Student: The target is 60S ribosomal protein L23a: MKKKEDNNTLVFIVDVKANKHQIKQAVKKLYDIDVAKVNTLIRPDGEKKAYVRLAPDYDALDVANKIGII

The starting nanobody, numbered sequentially along its chain, is: QVQLVESGGGLVQAGGSLRLSCAASGRTSEIENTGWFRQAPGKEREIVGAIHWEVGIIYYADSVRGRVTISRDYAQNTVYLQMNSLKPEDTAVYYCAAAGPGGPGPFSRLSTYSYWGQGTQVTVSS

A model of the two together, with the target as the first chain:
Amino acid sequence: MKKKEDNNTLVFIVDVKANKHQIKQAVKKLYDIDVAKVNTLIRPDGEKKAYVRLAPDYDALDVANKIGII
Amino acid sequence: QVQLVESGGGLVQAGGSLRLSCAASGRTSEIENTGWFRQAPGKEREIVGAIHWEVGIIYYADSVRGRVTISRDYAQNTVYLQMNSLKPEDTAVYYCAAAGPGGPGPFSRLSTYSYWGQGTQVTVSS
Repeated sequence: MKKKEDNNTLVFIVDVKANKHQIKQAVKKLYDIDVAKVNTLIRPDGEKKAYVRLAPDYDALDVANKIGII
Repeated sequence: QVQLVESGGGLVQAGGSLRLSCAASGRTSEIENTGWFRQAPGKEREIVGAIHWEVGIIYYADSVRGRVTISRDYAQNTVYLQMNSLKPEDTAVYYCAAAGPGGPGPFSRLSTYSYWGQGTQVTVSS
């Protein structure tokens, strides 16, 4: 489910009502990290995914290991 | 300040399904996360999964990934744990826990959570 660090990015499943700003703020607070950009899409099955690119001084693989999502 | 009550536990046969509920009351506007944990006999309490209340970011432990779903009823301040394809290894007391704004840390860390329910027993027979 959670995958790639191609562009220093973490992937989350989020509430369809959540907007990019809310997602960015929640991730920053929950993980104490800087977020460069959030993109979202809604899959055909109705799931909303958030692609959260981390700021350059954070490594997505390191963060994922520390928060237990890989 | 925040009270959590689990319900929905019980006896179920292997391969079956069960839905647990965690109802929150009190100063619920302070809750940022709800986590589901479990403790099997002779084992340490471990995370099952967690949900951020406002944006719905969800974490699932590897041991249950693909078999459980966490959801929330915003109107009822209730978080659900839907468990499918249950195995005898899922037998445990299941706890819900909540973290407020002042409790930073990863979803899986017990110390992140300031409020805990009393637990509900889930028993999976073969």

Tutor: All the structures and binding effects we discuss are computed predictions, not measurements.

Student: What does S108I+S114N do?

Tutor: Predicted affinity is essentially unchanged, so the starting design remains the parent, the best design so far. Neither CDR3 position holds a steady contact with the target, before or after.

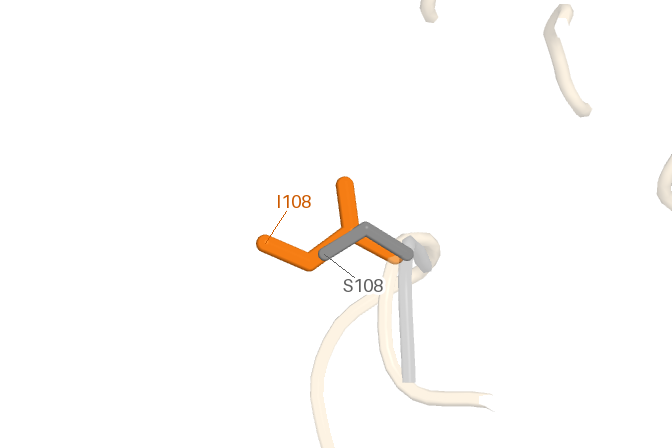
S108I, with the old side chain in gray and the new in orange; target residues, blue in these close-ups, are too distant to appear. These views use one predicted model apiece and draw its polar contacts as dashes; the text goes by what most predictions agree on, which may be fewer bonds.

Student: And P101E?

Tutor: It is level with the parent by the score and is not kept. Neither proline nor glutamate at this CDR3 position engages the target, so the added charge has no evident partner.

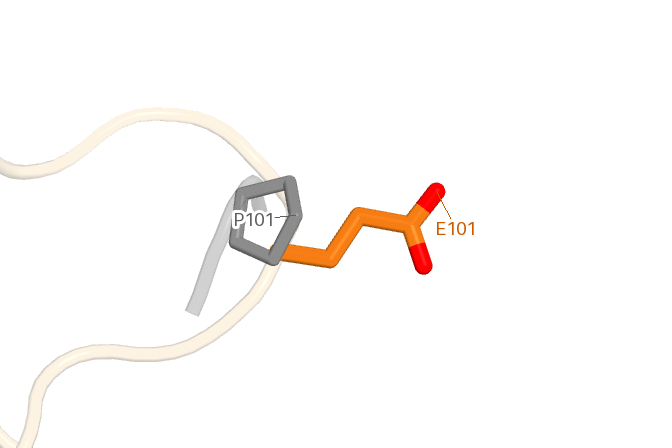
P101E, with no target residue near enough to draw.

Student: What about V55N+G56A in CDR2?

Tutor: Predicted affinity decreases sharply, and the complex cannot be modelled with confidence. The parent's Val55 makes a backbone-to-backbone hydrogen bond with target Asp15 and nestles against target Ala18, Gln22, Ile23 and Ala26. Its neighbor Gly56 grazes target residues 13 to 15. Polar asparagine may suit that largely nonpolar spot poorly, or alanine may crowd the turn.

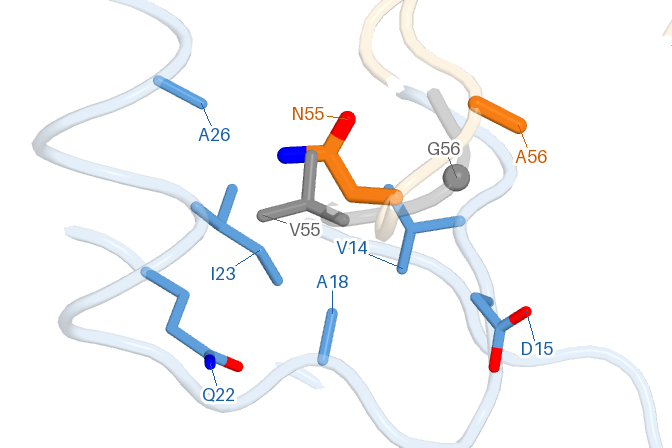
V55N+G56A beside target Val14, Asp15, Ala18, Gln22, Ile23 and Ala26.

Student: How does E30D+S108I fare?

Tutor: It roughly ties by the score, and the parent stays. Binder position 30, in CDR1, has no lasting contact with either acidic side chain, and the new Ile108 only brushes target Leu30.

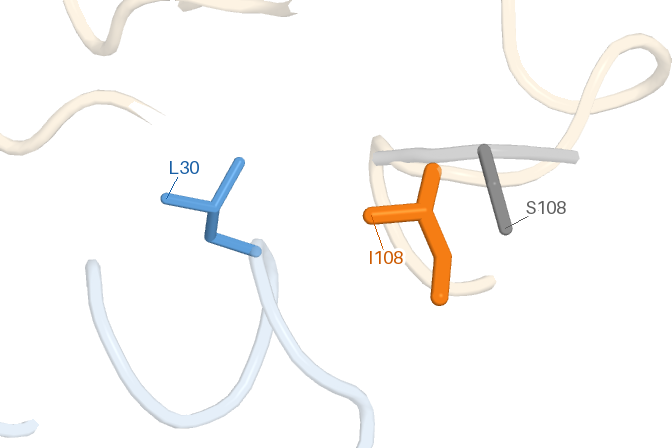
S108I near target Leu30.

Student: What happens with V55L+I57Q?

Tutor: It is far inferior by the score, with no reliable binding pose. Leucine adds bulk where the binder's Val55 already fits closely, while glutamine puts a polar group where its Ile57 lies against target Phe12. Either change could be responsible.

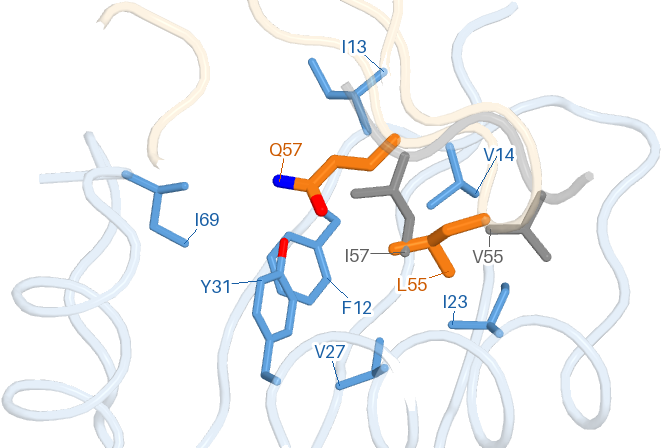
V55L+I57Q with target Phe12, Val14, Ile23, Val27 and Tyr31.

Student: And I57Y alone?

Tutor: Predicted affinity decreases greatly, and again the pose is uncertain. An aromatic ring might seem a good partner for target Phe12, but the space that holds the binder's isoleucine probably cannot take anything so large and rigid.

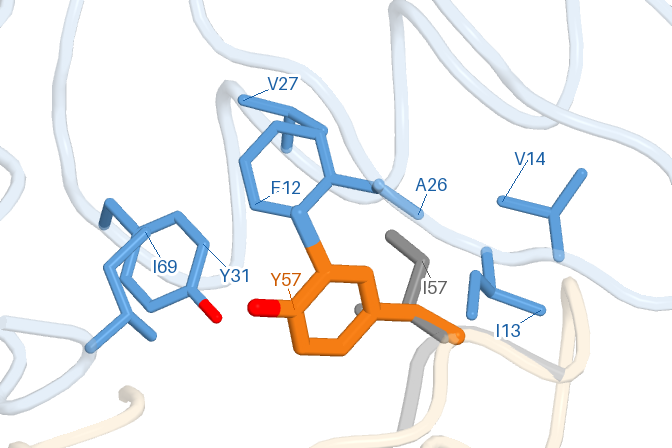
I57Y among target Phe12, Val14, Ala26, Val27 and Tyr31.

Student: What does V55M give?

Tutor: A design far inferior by the score, with no trustworthy pose. Methionine is hydrophobic like valine, but longer and unbranched. With the asparagine and leucine variants, this suggests that the site around target Ile23 and Ala26 wants a short side chain branched at the beta carbon.

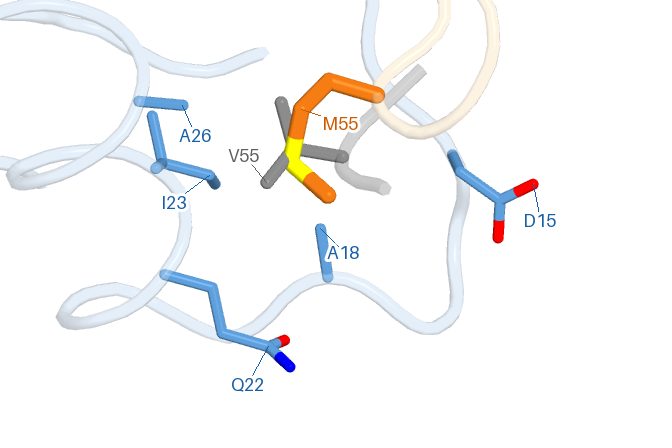
V55M next to target Asp15, Ala18, Gln22, Ile23 and Ala26.

Student: What about V55T+P106R?

Tutor: Predicted affinity increases greatly, and this becomes the parent. The binder's Thr55, shaped much like valine, keeps the same packing and the backbone bond to target Asp15. In CDR3, Pro106 had no steady contact, whereas Arg106 rests against target Asp32 and forms a salt bridge with it.

Elsewhere, binder Gly103 and Phe107 gain backbone hydrogen bonds to target Lys29, and binder Ile57 meets target Ile23. The charge pair and a better seated CDR3 are plausible causes, but neither change is tested alone.

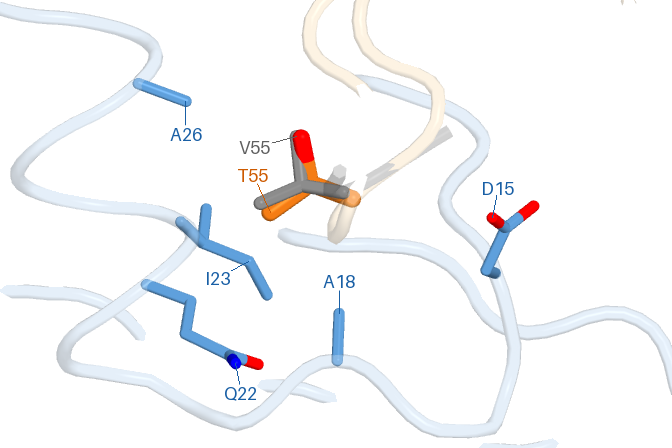
V55T against target Asp15, Ala18, Gln22, Ile23 and Ala26.

Student: How does E54V compare with that parent?

Tutor: It is superior by the score and is carried forward. Glu54 in CDR2 made a hydrogen bond to target Gln22; Val54 instead packs against both Gln22 and Ala18. Binder Ile57 also trades target Ile23 for Tyr31. Compact nonpolar contact seems worth more here than a hydrogen bond for which water can compete.

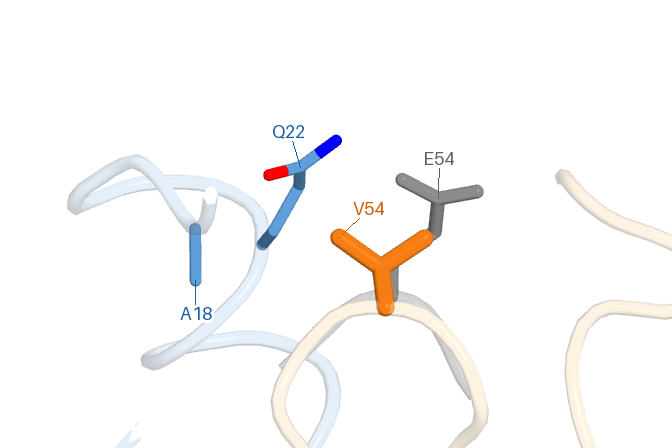
E54V beside target Ala18 and Gln22.

Student: And F107L in CDR3?

Tutor: Predicted affinity decreases steeply. Leucine still touches target Lys29 and Leu30, but Phe107's backbone bond to Lys29 is gone, so the ring may help position the loop. In the binder's framework, Arg72 gains a salt bridge to target Asp15 and Arg65 leaves target Ile67. The new bridge evidently does not compensate.

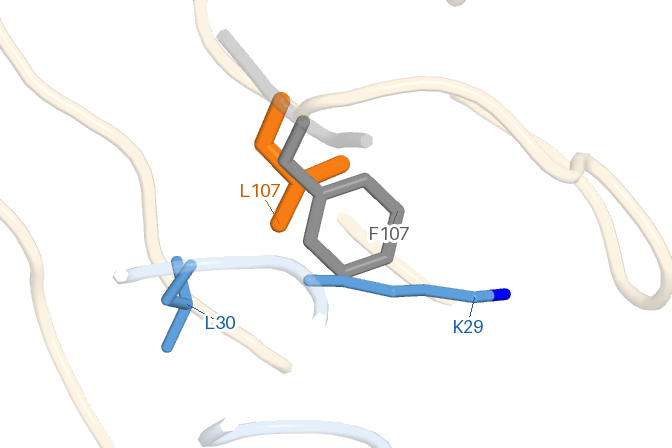
F107L with target Lys29 and Leu30.

Student: What does V54Y do?

Tutor: It is inferior by the score. Tyrosine keeps the contact with target Gln22 but loses Ala18. The large ring probably cannot tuck in against both as valine does.

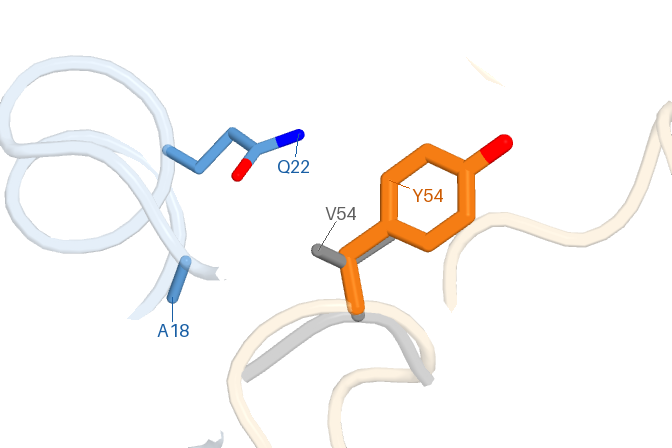
V54Y near target Ala18 and Gln22.

Student: What about Y59V+F107E?

Tutor: There is a large decrease in predicted affinity. In CDR2, Val59 retains Tyr59's contacts with target Leu30 and Tyr31 and adds Ile67. Binder Glu107, however, has no stable contact, even though target Lys29 offers an opposite charge, and binder Gly103 loses its bond to that lysine. Given F107L, I suspect the missing phenylalanine, though this step does not separate the changes.

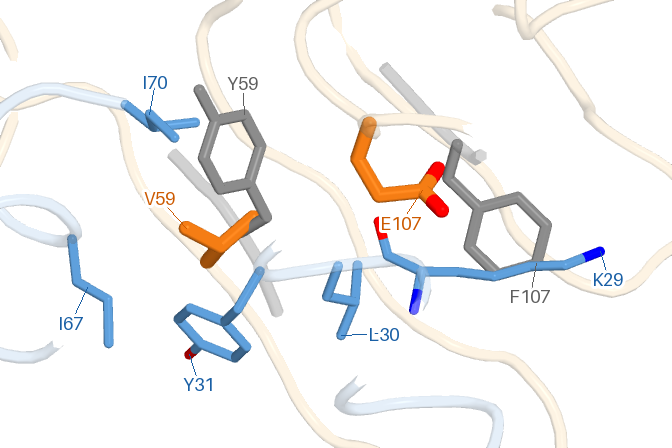
Y59V+F107E with target Lys29, Leu30, Tyr31, Ile67 and Ile70.

Student: How does I57V fare?

Tutor: Predicted affinity decreases. The parent's Ile57 lies against target Phe12, Val14, Leu30 and Tyr31. Valine keeps Phe12 and Leu30 but exchanges the others for Ala26 and Val27. Being one carbon smaller, it may underfill a hydrophobic hollow that tyrosine seemed to overfill.

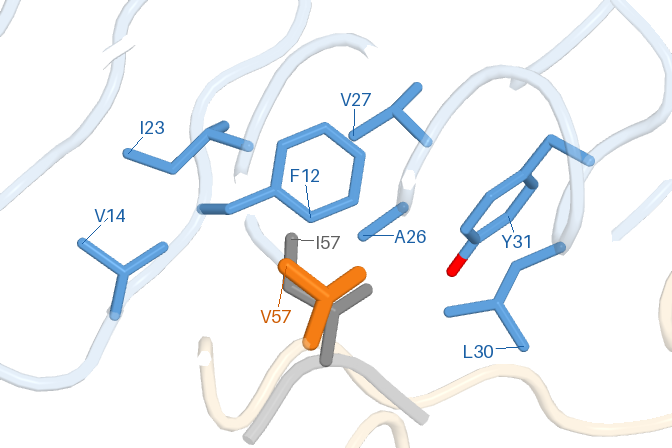
I57V among target Phe12, Val14, Ala26, Val27, Leu30 and Tyr31.

Student: And G105Y?

Tutor: By the score it is far inferior. Both residues merely skim target Lys29, and binder Ile57 loses its contact with target Tyr31. These contacts hardly explain so large a drop; CDR3 may need glycine's backbone freedom here.

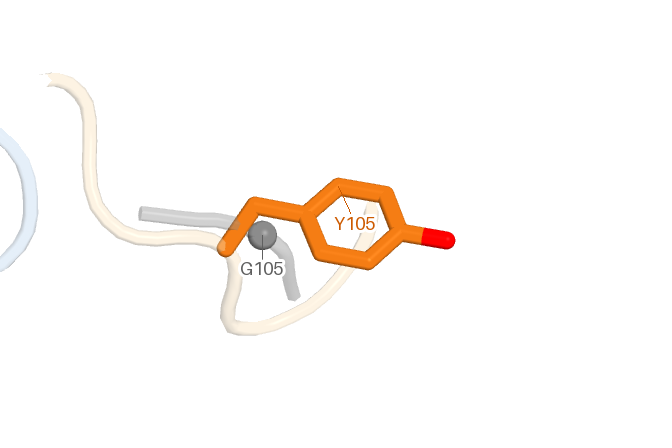
G105Y, with no target residue within drawing range.

Student: What happens with I58T+F107L?

Tutor: Predicted affinity decreases sharply. Binder position 58, in CDR2, keeps its backbone hydrogen bond to target Tyr31, while Leu107 again packs on target Lys29 and Leu30 without the backbone bond. Target Asp15 gains a salt bridge from binder Arg72 but loses a hydrogen bond from binder Tyr74. F107L alone causes a large drop, so this says little about threonine.

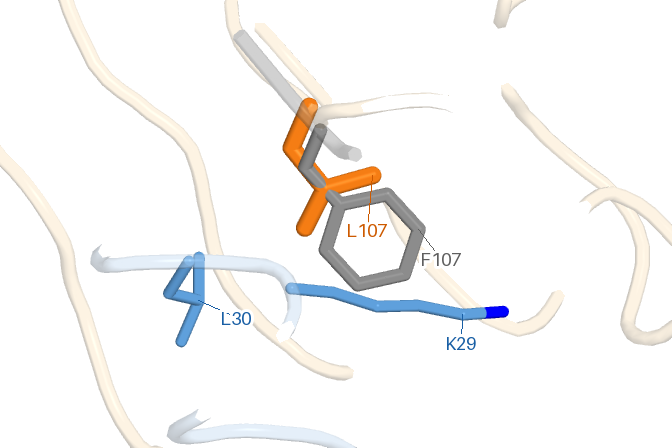
F107L alongside target Lys29 and Leu30.

Student: What about N33A+S108T?

Tutor: It is superior by the score and becomes the parent. In CDR1, Asn33 just reached target Leu30, while Ala33 has no steady contact. In CDR3, Ser108's faint touch on target Lys29 gives way to Thr108's on Leu30. Such marginal contacts do not explain the gain, and neither change can be credited alone.

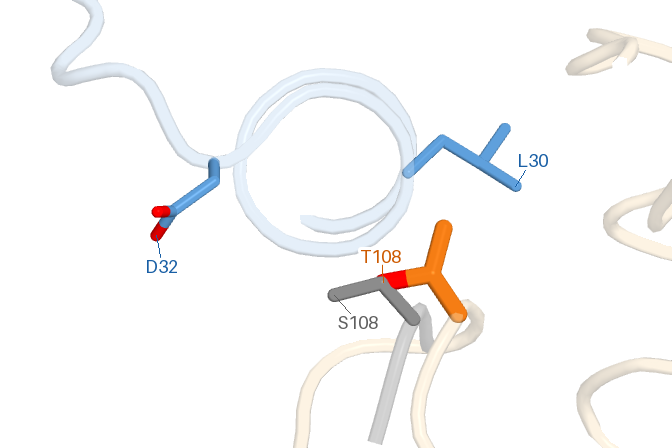
S108T near target Leu30 and Asp32.

Student: How does A50F+I58P compare?

Tutor: It is far inferior by the score, and no convincing pose emerges. Phenylalanine adds much bulk where Ala50, in CDR2, only grazes target Leu30. Proline restricts the backbone and removes its amide hydrogen at a position that bonds to target Tyr31. Either could disrupt the fit.

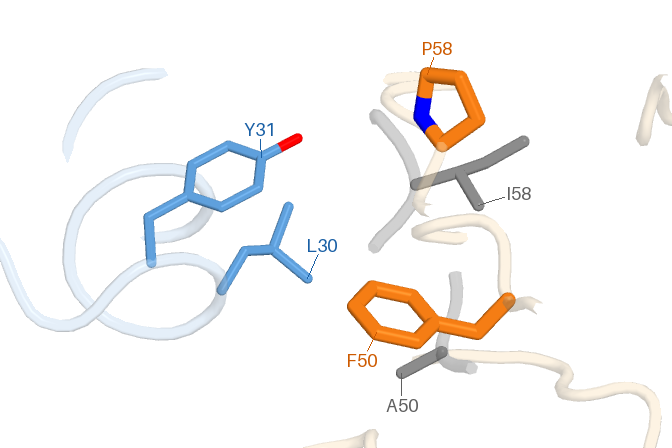
A50F+I58P with target Leu30 and Tyr31.

Student: And A50L?

Tutor: Predicted affinity decreases greatly. Leucine packs against target Leu30 more fully than alanine does, but binder Thr55 loses its contact with target Ala26. The extra bulk may prop CDR2 away from the helix, which would also fit the phenylalanine variant.

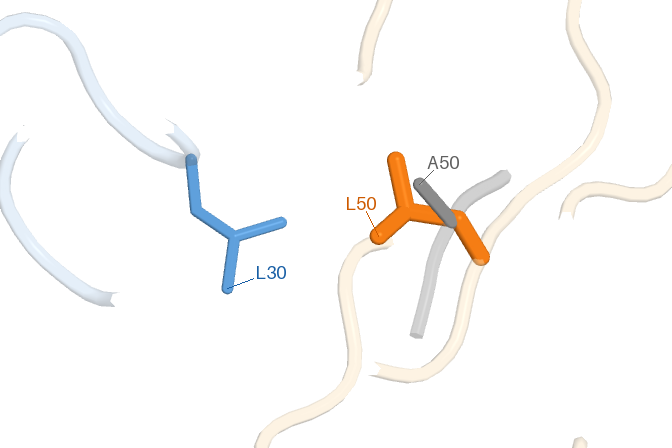
A50L against target Leu30.

Student: Which design is best overall?

Tutor: The one carrying N33A+E54V+V55T+P106R+S108T, which is far superior to the start by the score and has a confidently predicted interface. Its sequence is: QVQLVESGGGLVQAGGSLRLSCAASGRTSEIEATGWFRQAPGKEREIVGAIHWVTGIIYYADSVRGRVTISRDYAQNTVYLQMNSLKPEDTAVYYCAAAGPGGPGRFTRLSTYSYWGQGTQVTVSS

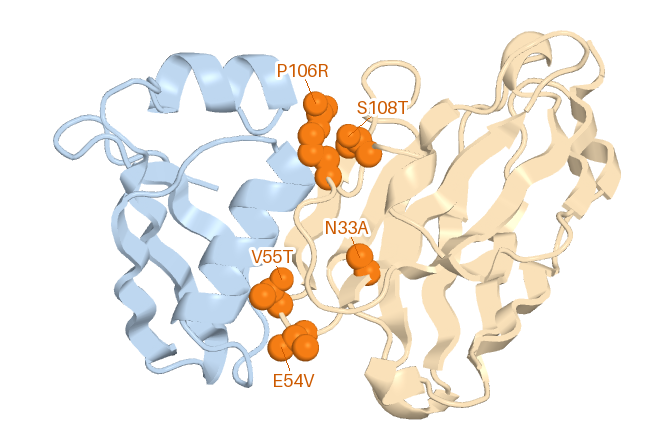
The whole final complex, with the target pale blue, the binder pale orange and the side chains that differ from the start as orange spheres.

Student: So what does this target want from a binder?

Tutor: The predictions favor a closely fitted CDR2 against the target's helix from Gln22 to Tyr31 and the neighboring strand and loop. Binder position 54 does best with compact valine against target Ala18 and Gln22. Position 55 suits a short, beta-branched threonine or valine, its backbone bonded to target Asp15, which binder Tyr74 also holds. Position 57 prefers isoleucine for the hydrophobic patch of target Phe12, Val14, Leu30 and Tyr31. Beside it, the backbone of binder Ile58 bonds to target Tyr31, and binder Tyr59 covers target Leu30 and Tyr31.

At the end of that helix, the favored design uses binder Phe107 for packing and, with Gly103, for backbone bonds to target Lys29. It pairs charges there too: binder Glu32 with target Lys29, and binder Arg106 with target Asp32.

The predictions argue against bulkier side chains at binder positions 50, 54, 55, 57 and 105, against shortening Ile57, and against replacing Phe107 with leucine or glutamate. An added contact is no help if it unseats the ones already there.